Reshaping an antibody Fv against a Rahnella DUF5405 protein

The target was a DUF5405 family protein from Rahnella, possibly a single domain of it: MRIEIDNKWVITSDKFQFILQEKGIAKSGKNEGEEVLKNASFHSKMDSLLRSLIMKEVRDSDVTSLREMDAKIDRVCMEISKTFTHLTAEQLSAEDA

The starting antibody Fv was: VH: EVQLQESGAELMKPGASVKISCKATGYTITNSNMEWIKQRPGHSLEWIGEILIFFGLAYYNEKVKGKVTFTADASSNTAYMQLSSLTSEDSAVYYCARADSDGEYWGQGTTLTVSS VL: DIELTQSPATLSVTPGDSVSLSCRASQSIDIYLHWYQQKSHESPRLLIKYASELLSGIPSRFSGSGSGTDFTLSINSVETEDFGVYFCQQTYDQPETFGGGTKLDIK

Predicted structure:
Amino acid sequence: MRIEIDNKWVITSDKFQFILQEKGIAKSGKNEGEEVLKNASFHSKMDSLLRSLIMKEVRDSDVTSLREMDAKIDRVCMEISKTFTHLTAEQLSAEDA
Amino acid sequence: EVQLQESGAELMKPGASVKISCKATGYTITNSNMEWIKQRPGHSLEWIGEILIFFGLAYYNEKVKGKVTFTADASSNTAYMQLSSLTSEDSAVYYCARADSDGEYWGQGTTLTVSS
Amino acid sequence: DIELTQSPATLSVTPGDSVSLSCRASQSIDIYLHWYQQKSHESPRLLIKYASELLSGIPSRFSGSGSGTDFTLSINSVETEDFGVYFCQQTYDQPETFGGGTKLDIK
């Protein structure tokens, strides 16, 4: 399973946990320019993963007020909702192939 | 206390469809994946697939493609597995299971008997 | 599909004996192997995850070892409650698969 949110976050899972990673681009070496997954965090519950994603987005942003923070959270939640819609469409296409 | 309670035993005819339920208590099913496992008498366990309930995404064993459908109802905290076009090969015990970092919880199993 | 071969198929022992059960994978599965116990007419019970990590509430006489393709479940001083069937499971790749099982019987 691989779920991408906002072309930045990747969610995978193993049997016992969800794994949240950040997409990056290899900056050197023979793999330069290729996708890498970094900053893995492990969560037993989806709500924990989503809270961590939201907090990482807020922490990494330049928000300077509670109003800006609220707007950032709303945008992240909207991107999660869009990803949910796209994943349903993609899964149906793959099953038809 | 996490518990998974499955629906009762089913006696079905070939060609019919059946829907097995798995009601969860002690946690919210959208927070975890749900797995479904088949065990025929005297055989090992067979992974049918899993549903990522938060996303509504299901992954099936290729052996059961087109036969099995996973769904879930968050309001009743219940997951479902539907089997279609039943044959005698579908006679088995069916388990739902939920794993997390602390362990794994299994339903008690639903016995399905398909006979003419 | 990744095939898991368990041996022996049946192991007959007297309570107090120590035993080892084998699970071999058809390709490397790193540490993504888990051990289950199933008693007659019961759901499987997870004993060990990630080859060697004993779950809370499982007696310390159970232990697991191995990585890659060869894995072992050990029971030090078998007790009467330990008789049943033991399965290994891999979750390295889908579809997840189980071994054929080892039946631990009283001698």

The site had two neighboring parts. Target K15 and F16, on a loop, sat between heavy CDR-H3 and the light chain. Heavy CDR-H2 lay against a greasy patch including target I3, M46, L50 and F84, with CDR-H1 nearby at target K45 and D47.

All structures and outcomes here were computed, not measured. Antibody residues are labeled heavy or light and numbered sequentially along each chain; unlabeled residues belong to the target. Each round modified the best design so far, called the template.

Round 1. Our calculations indicated that changing heavy N to S at position 31 and heavy L to D at position 57 disfavored complex formation. Heavy N31, in CDR-H1, had hydrogen bonded to M46 and D47, while heavy L57, in CDR-H2, had rested against I3, L87 and Q91. The variant could not be placed reliably on the target. A carboxylate beside greasy side chains is a plausible cost, but the starting design remained the template without either change being tested alone.

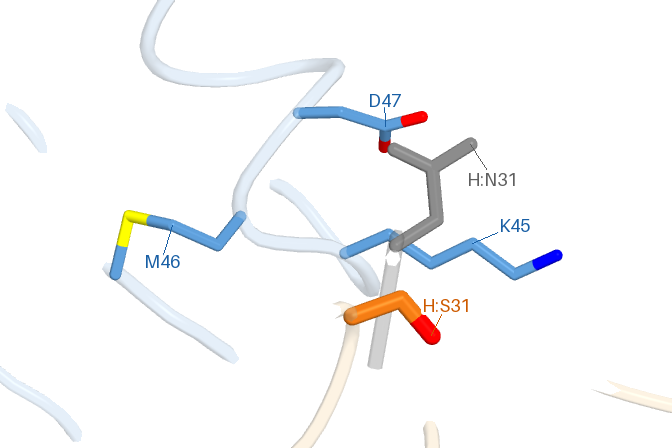
Heavy N to S at position 31 near target K45, M46 and D47, with the old side chain gray, the new one orange and target residues blue. Here and below, any dashes link polar atoms that lie close in one sampled model; some don't hold up in repeat predictions, and the text doesn't count them.

Round 2. We scored heavy S to Y at position 32 with heavy L to K at position 57, and the predicted verdict was a gain. Heavy S32 had only grazed F18 and S44, whereas the tyrosine lay against K45, whose long carbon chain suits an aromatic ring. Heavy K57 kept the I3 contact but gave up L87 and Q91. Nearby, heavy L52 traded M1 for I3 and M46. Both changes entered the template.

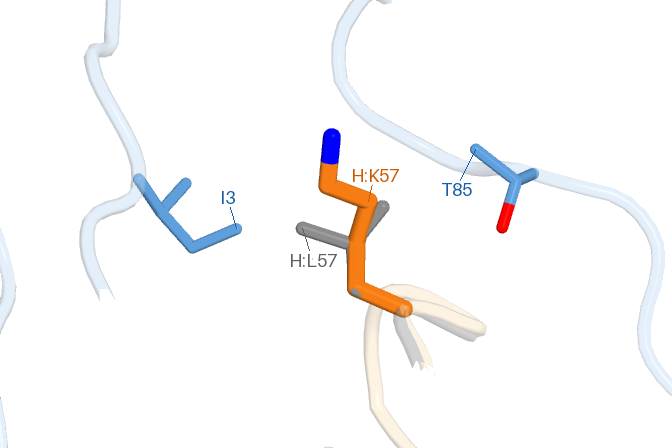
Heavy L to K at position 57 near target I3 and T85, with the old binder laid onto the new pose.

Round 3. With heavy F to L at position 54 and heavy E to W at position 104, the modelled hold on the target was much looser than the template's. Heavy F54 had spanned M46, L50 and F84; leucine reached only F84. In CDR-H3, heavy W104 lay against K15 and F16 and bonded to the K15 backbone, but the glutamate's salt bridge was gone. Heavy E50 picked up a bridge to K15, apparently too little compensation. The template stayed.

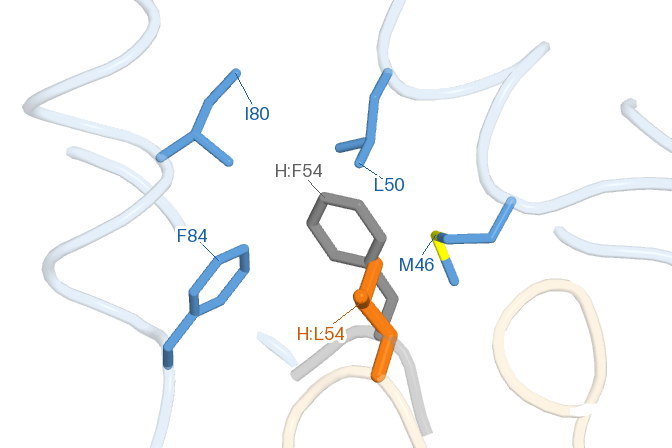
Heavy F to L at position 54 among target M46, L50, I80 and F84.

Round 4. Heavy I to N at position 53 and heavy F to S at position 55 were calculated to strongly disfavor the complex. Position 53 made no steady contact either way. Heavy F55, however, had nestled among I3, I11, M46, T83 and F84, its backbone bonded to T85. Serine made only a backbone hydrogen bond to T88. Vacating that hydrophobic patch was the likelier cause, and the pair was dropped.

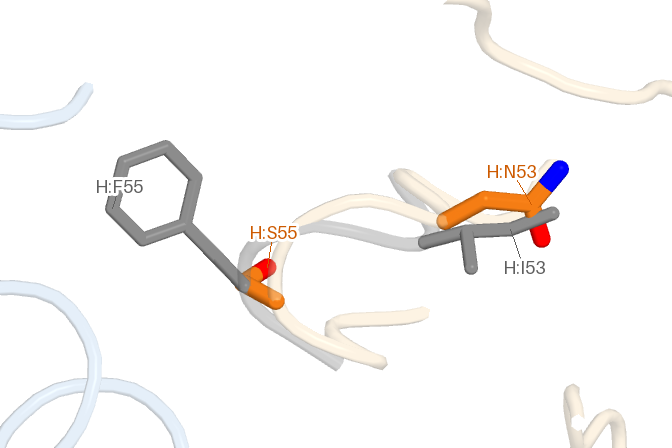
Heavy F to S at position 55 and I to N at position 53, with the old binder laid onto the new pose and no target residue close enough to draw.

Round 5. Heavy N to F at position 31, paired with heavy E to I at position 50, came out as a predicted loss. Heavy F31 kept the backbone-to-backbone bond with M46 and leaned on M46 and D47, but a phenyl ring cannot replace the side-chain hydrogen bond to D47. Heavy E50 had just brushed M1, and isoleucine made no lasting contact. Heavy L52 also slipped off I3, F18 and M46. Neither change was kept.

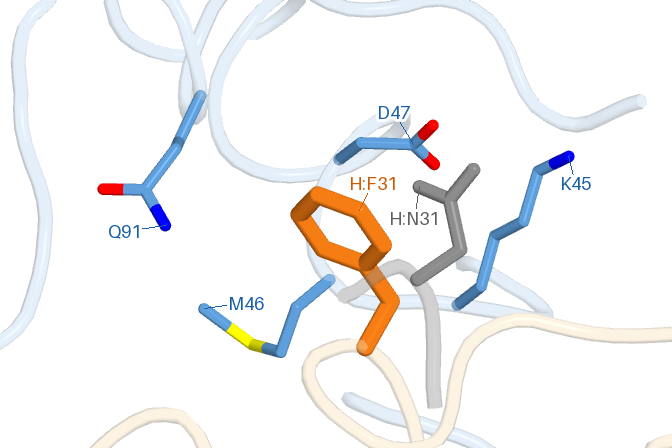
Heavy N to F at position 31 near target K45, M46, D47 and Q91.

Round 6. Judged against the template, heavy G to S at position 56 with heavy E to Q at position 104 gave a looser predicted hold. Heavy G56 had lightly touched T85, and serine lost even that. Glutamine has nearly the shape of glutamate without the charge, and the salt bridge to K15 faded to a glancing contact. Light E96 formed a bridge instead. The lost charge may have mattered, as may the glycine's flexibility. The template stood.

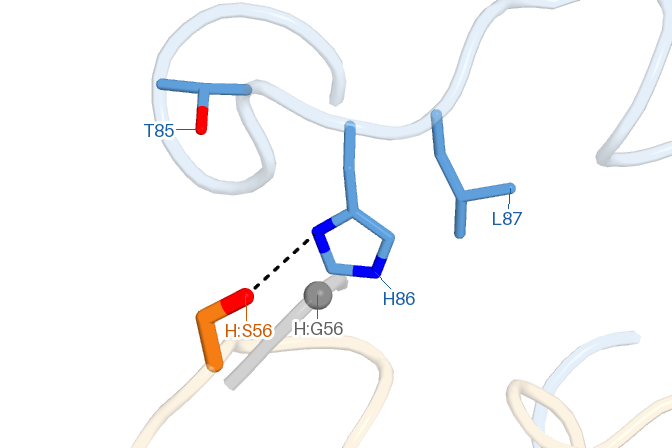
Heavy G to S at position 56 near target T85, H86 and L87.

Round 7. Our calculations found heavy N to S at position 31 plus heavy I to V at position 53 roughly neutral toward complex formation. Heavy S31 preserved the backbone bond with M46, a hydrogen bond to D47 and the K45 contact, so a smaller polar residue seemed sufficient. Position 53 again stayed clear of the target. The template was unchanged, but the result pointed toward heavy D57 as the trouble in round 1.

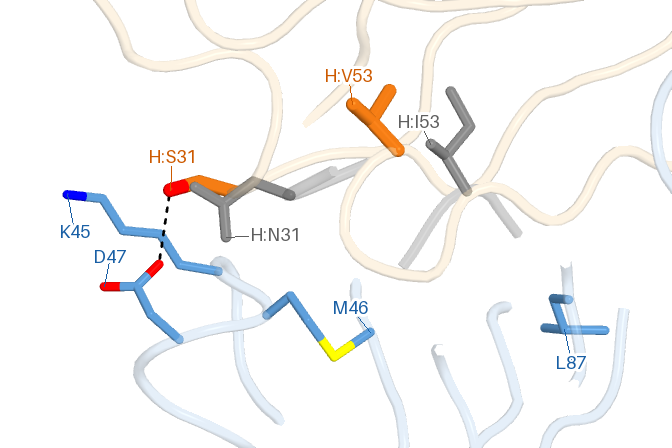
Heavy N to S at position 31 and I to V at position 53, with target K45, M46, D47 and L87.

Round 8. Scoring heavy A to P at position 58 with light E to Y at position 96 returned a predicted gain. Light E96, in CDR-L3, had been at the fringe of K15. The tyrosine lay along that lysine and hydrogen bonded to the S13 backbone, while heavy E35 also settled against K15. Position 58 had no steady target contact before or after, though proline may have stiffened its loop. Both changes were carried forward.

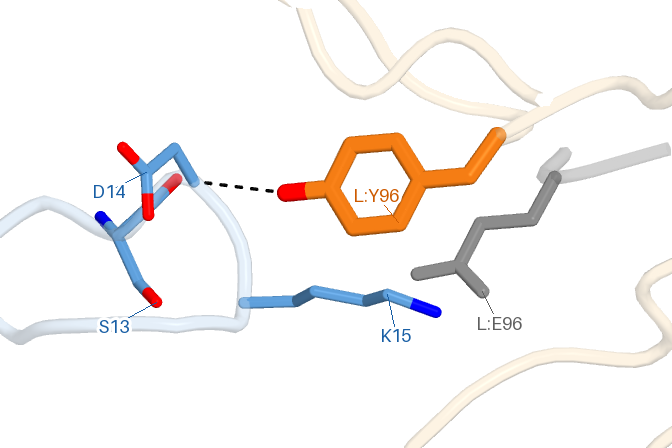
Light E to Y at position 96 beside target S13, D14 and K15.

Round 9. After heavy Y to R at position 32 and light Y to K at position 96, the computed hold was far looser than the template's. Heavy R32 left K45, touched F18 and S44, and bonded to the backbones of K15 and S44. Light K96 lost both of the tyrosine's partners, S13 and K15. Bringing positive charges toward two target lysines probably outweighed the new hydrogen bonds. The tyrosines stayed.

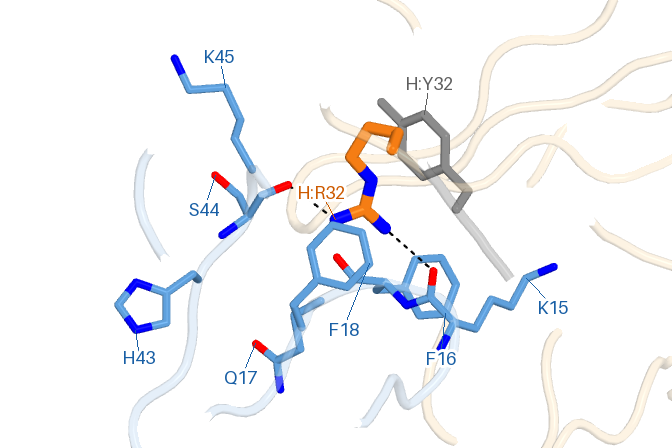
Heavy Y to R at position 32 near target K15, F16, F18, S44 and K45.

Round 10. Calculations indicated that heavy F to L at position 55 with heavy G to A at position 103 strongly disfavored binding. Heavy F55 had contacted M46, L50, I80, T83 and F84. Leucine managed only I3 and F84 and lost the backbone bond to T85, suggesting that greasiness without the ring's size and shape was insufficient. Heavy A103 lost the glycine's faint touch on F16. The pair was discarded.

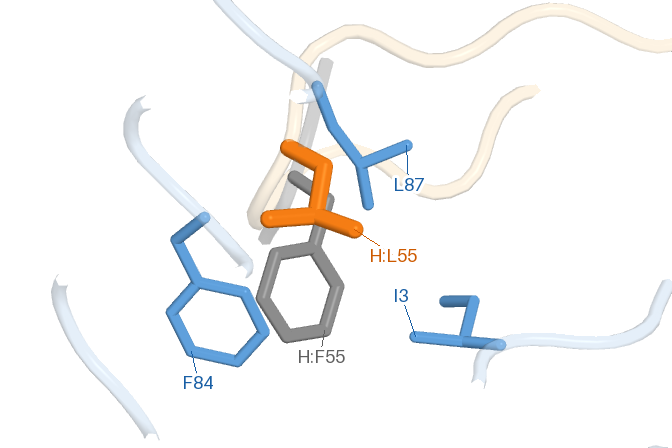
Heavy F to L at position 55 near target I3, F84 and L87, with the old binder laid onto the new pose.

Round 11. We scored heavy N to S at position 31 with heavy L to N at position 52, and the computed verdict was a gain. Heavy S31 again held K45, M46 and D47. Heavy N52 kept M1 and I3 but released F18 and M46, so its own contacts do not explain the improvement. The loop may have seated better, since heavy K57 and heavy Y59 gained hydrogen bonds to the backbones of T83 and R2, respectively. This became the template.

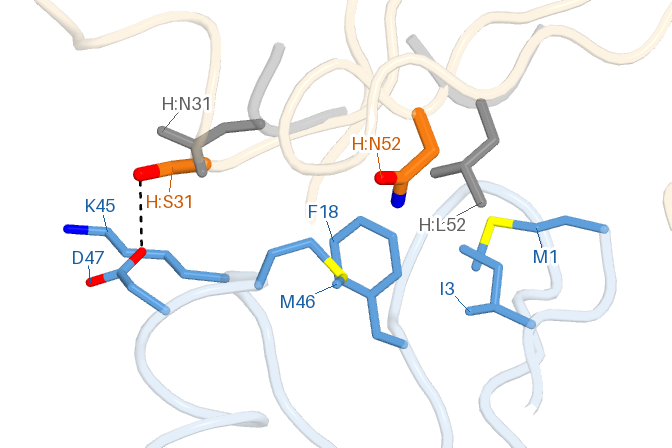
Heavy N to S at position 31 and L to N at position 52, with target M1, I3, F18, K45, M46 and D47.

Round 12. Against that template, heavy K to L at position 57 with light T to R at position 91 had a much looser predicted hold. No dependable pose emerged. Heavy K57 had touched I3 and bonded to the T83 backbone, while light T91 had bonded to the D14 backbone and flanked K15. The starting design had accommodated heavy L57, so a bulky cation beside K15 was the stronger suspect. Neither was adopted.

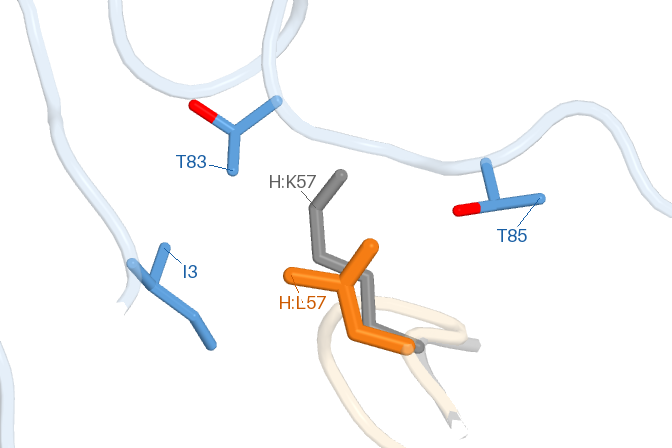
Heavy K to L at position 57 near target I3, T83 and T85, with the variant laid onto the earlier pose.

Round 13. Heavy N to D at position 33 and heavy F to P at position 55 were computed to weigh heavily against complex formation. The variant's placement was too uncertain to assign contacts. Heavy N33 had rested on F18, an unpromising partner for a charge. Proline lacks both the aromatic ring and a backbone NH, which could have cost heavy F55's packing and its bonding with T85. The template was retained.

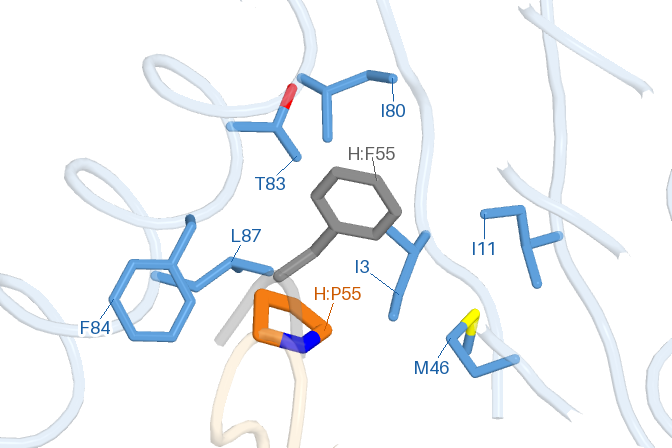
Heavy F to P at position 55 near target I3, I11, M46, I80, T83, F84 and L87.

Round 14. Heavy E to W at position 104 with light Y to Q at position 50 scored as a large predicted loss. Again there was no trustworthy pose. Heavy E104 had paired with K15, and light Y50, in CDR-L2, had hydrogen bonded to D14 and Q17 while covering F16. Removing a charge partner and an aromatic wall together plausibly loosened the grip on this loop. Both changes were set aside.

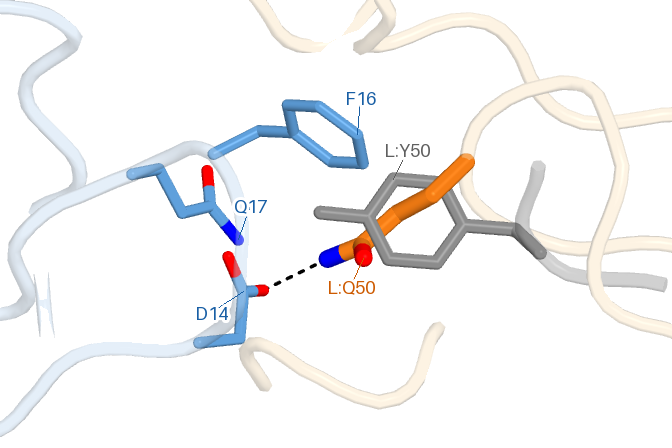
Light Y to Q at position 50 beside target D14, F16 and Q17.

Round 15. With heavy Y to R at position 32 and light H to F at position 34, the expected hold was far looser than the template's. Heavy R32 bonded to the K15 and S44 backbones and touched F18 and K45, but heavy S31 lost its bond to D47. Light F34 contacted F16 just as the histidine had. That cast more suspicion on the arginine, without isolating it. The template did not change.

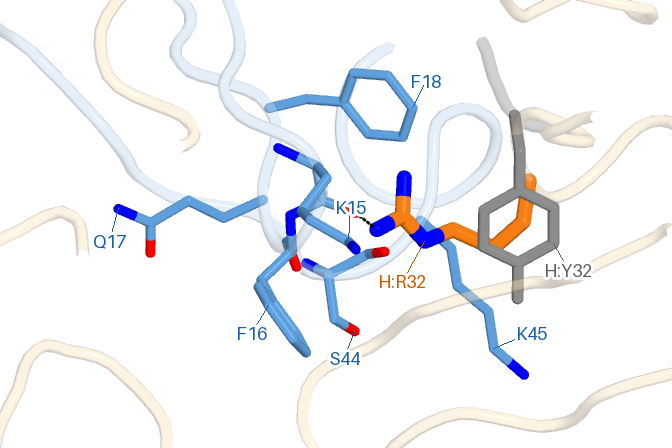
Heavy Y to R at position 32 near target K15, F16, Q17, F18, S44 and K45.

Round 16. Our calculations indicated that heavy Y to K at position 32 with heavy F to V at position 55 strongly disfavored the complex. The model could not settle on a pose. Lysine put a like charge where the tyrosine had met K45, and valine was probably too short to span the patch from I3 to F84. The template was kept.

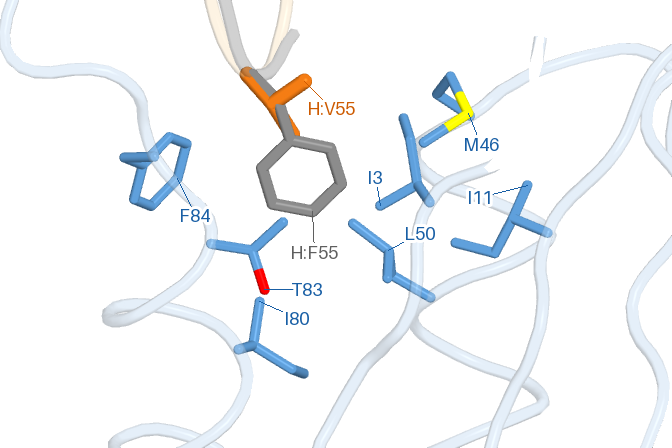
Heavy F to V at position 55 near target I3, M46, L50, I80 and F84, with the variant laid onto the earlier pose.

The best design came from round 11 and was predicted to bind far better than the start, with a confidently modelled interface. It carried heavy S31, Y32, N52, K57 and P58, plus light Y96: VH: EVQLQESGAELMKPGASVKISCKATGYTITSYNMEWIKQRPGHSLEWIGEINIFFGKPYYNEKVKGKVTFTADASSNTAYMQLSSLTSEDSAVYYCARADSDGEYWGQGTTLTVSS VL: DIELTQSPATLSVTPGDSVSLSCRASQSIDIYLHWYQQKSHESPRLLIKYASELLSGIPSRFSGSGSGTDFTLSINSVETEDFGVYFCQQTYDQPYTFGGGTKLDIK

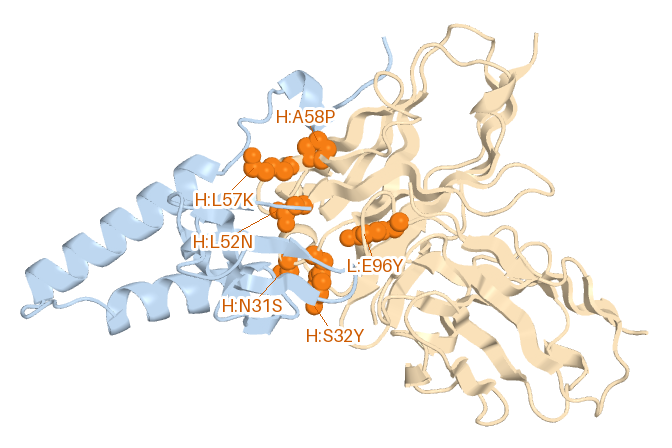
The final complex, with the target pale blue, the binder pale orange and side chains that differ from the start as orange spheres.

Because changes came in pairs, preferences at single positions remain inferences. On the hydrophobic patch, the predictions favored phenylalanines at heavy 54 and 55, covering M46, L50 and F84, with heavy F55 also reaching I3 and I80 and bonding to T85 through its backbone. Every variant with a smaller residue at either position fared far worse. Alongside, they favored heavy N52, G56 and K57, and argued against an acid at heavy 57.

Around K15, they favored acids at heavy 35 and 104, a small polar residue at light 91 and tyrosine at light 96 to reach the S13 backbone. F16 was enclosed by heavy A99 and light H34, L46, K49 and Y50. At K45 and D47, the preference was for a small hydrogen-bonding residue at heavy 31 and tyrosine at heavy 32. The predicted things to avoid were shrinking the two phenylalanines, removing the charge at heavy 104, and adding positive charge at heavy 32, light 91 or light 96, close to the target's own lysines.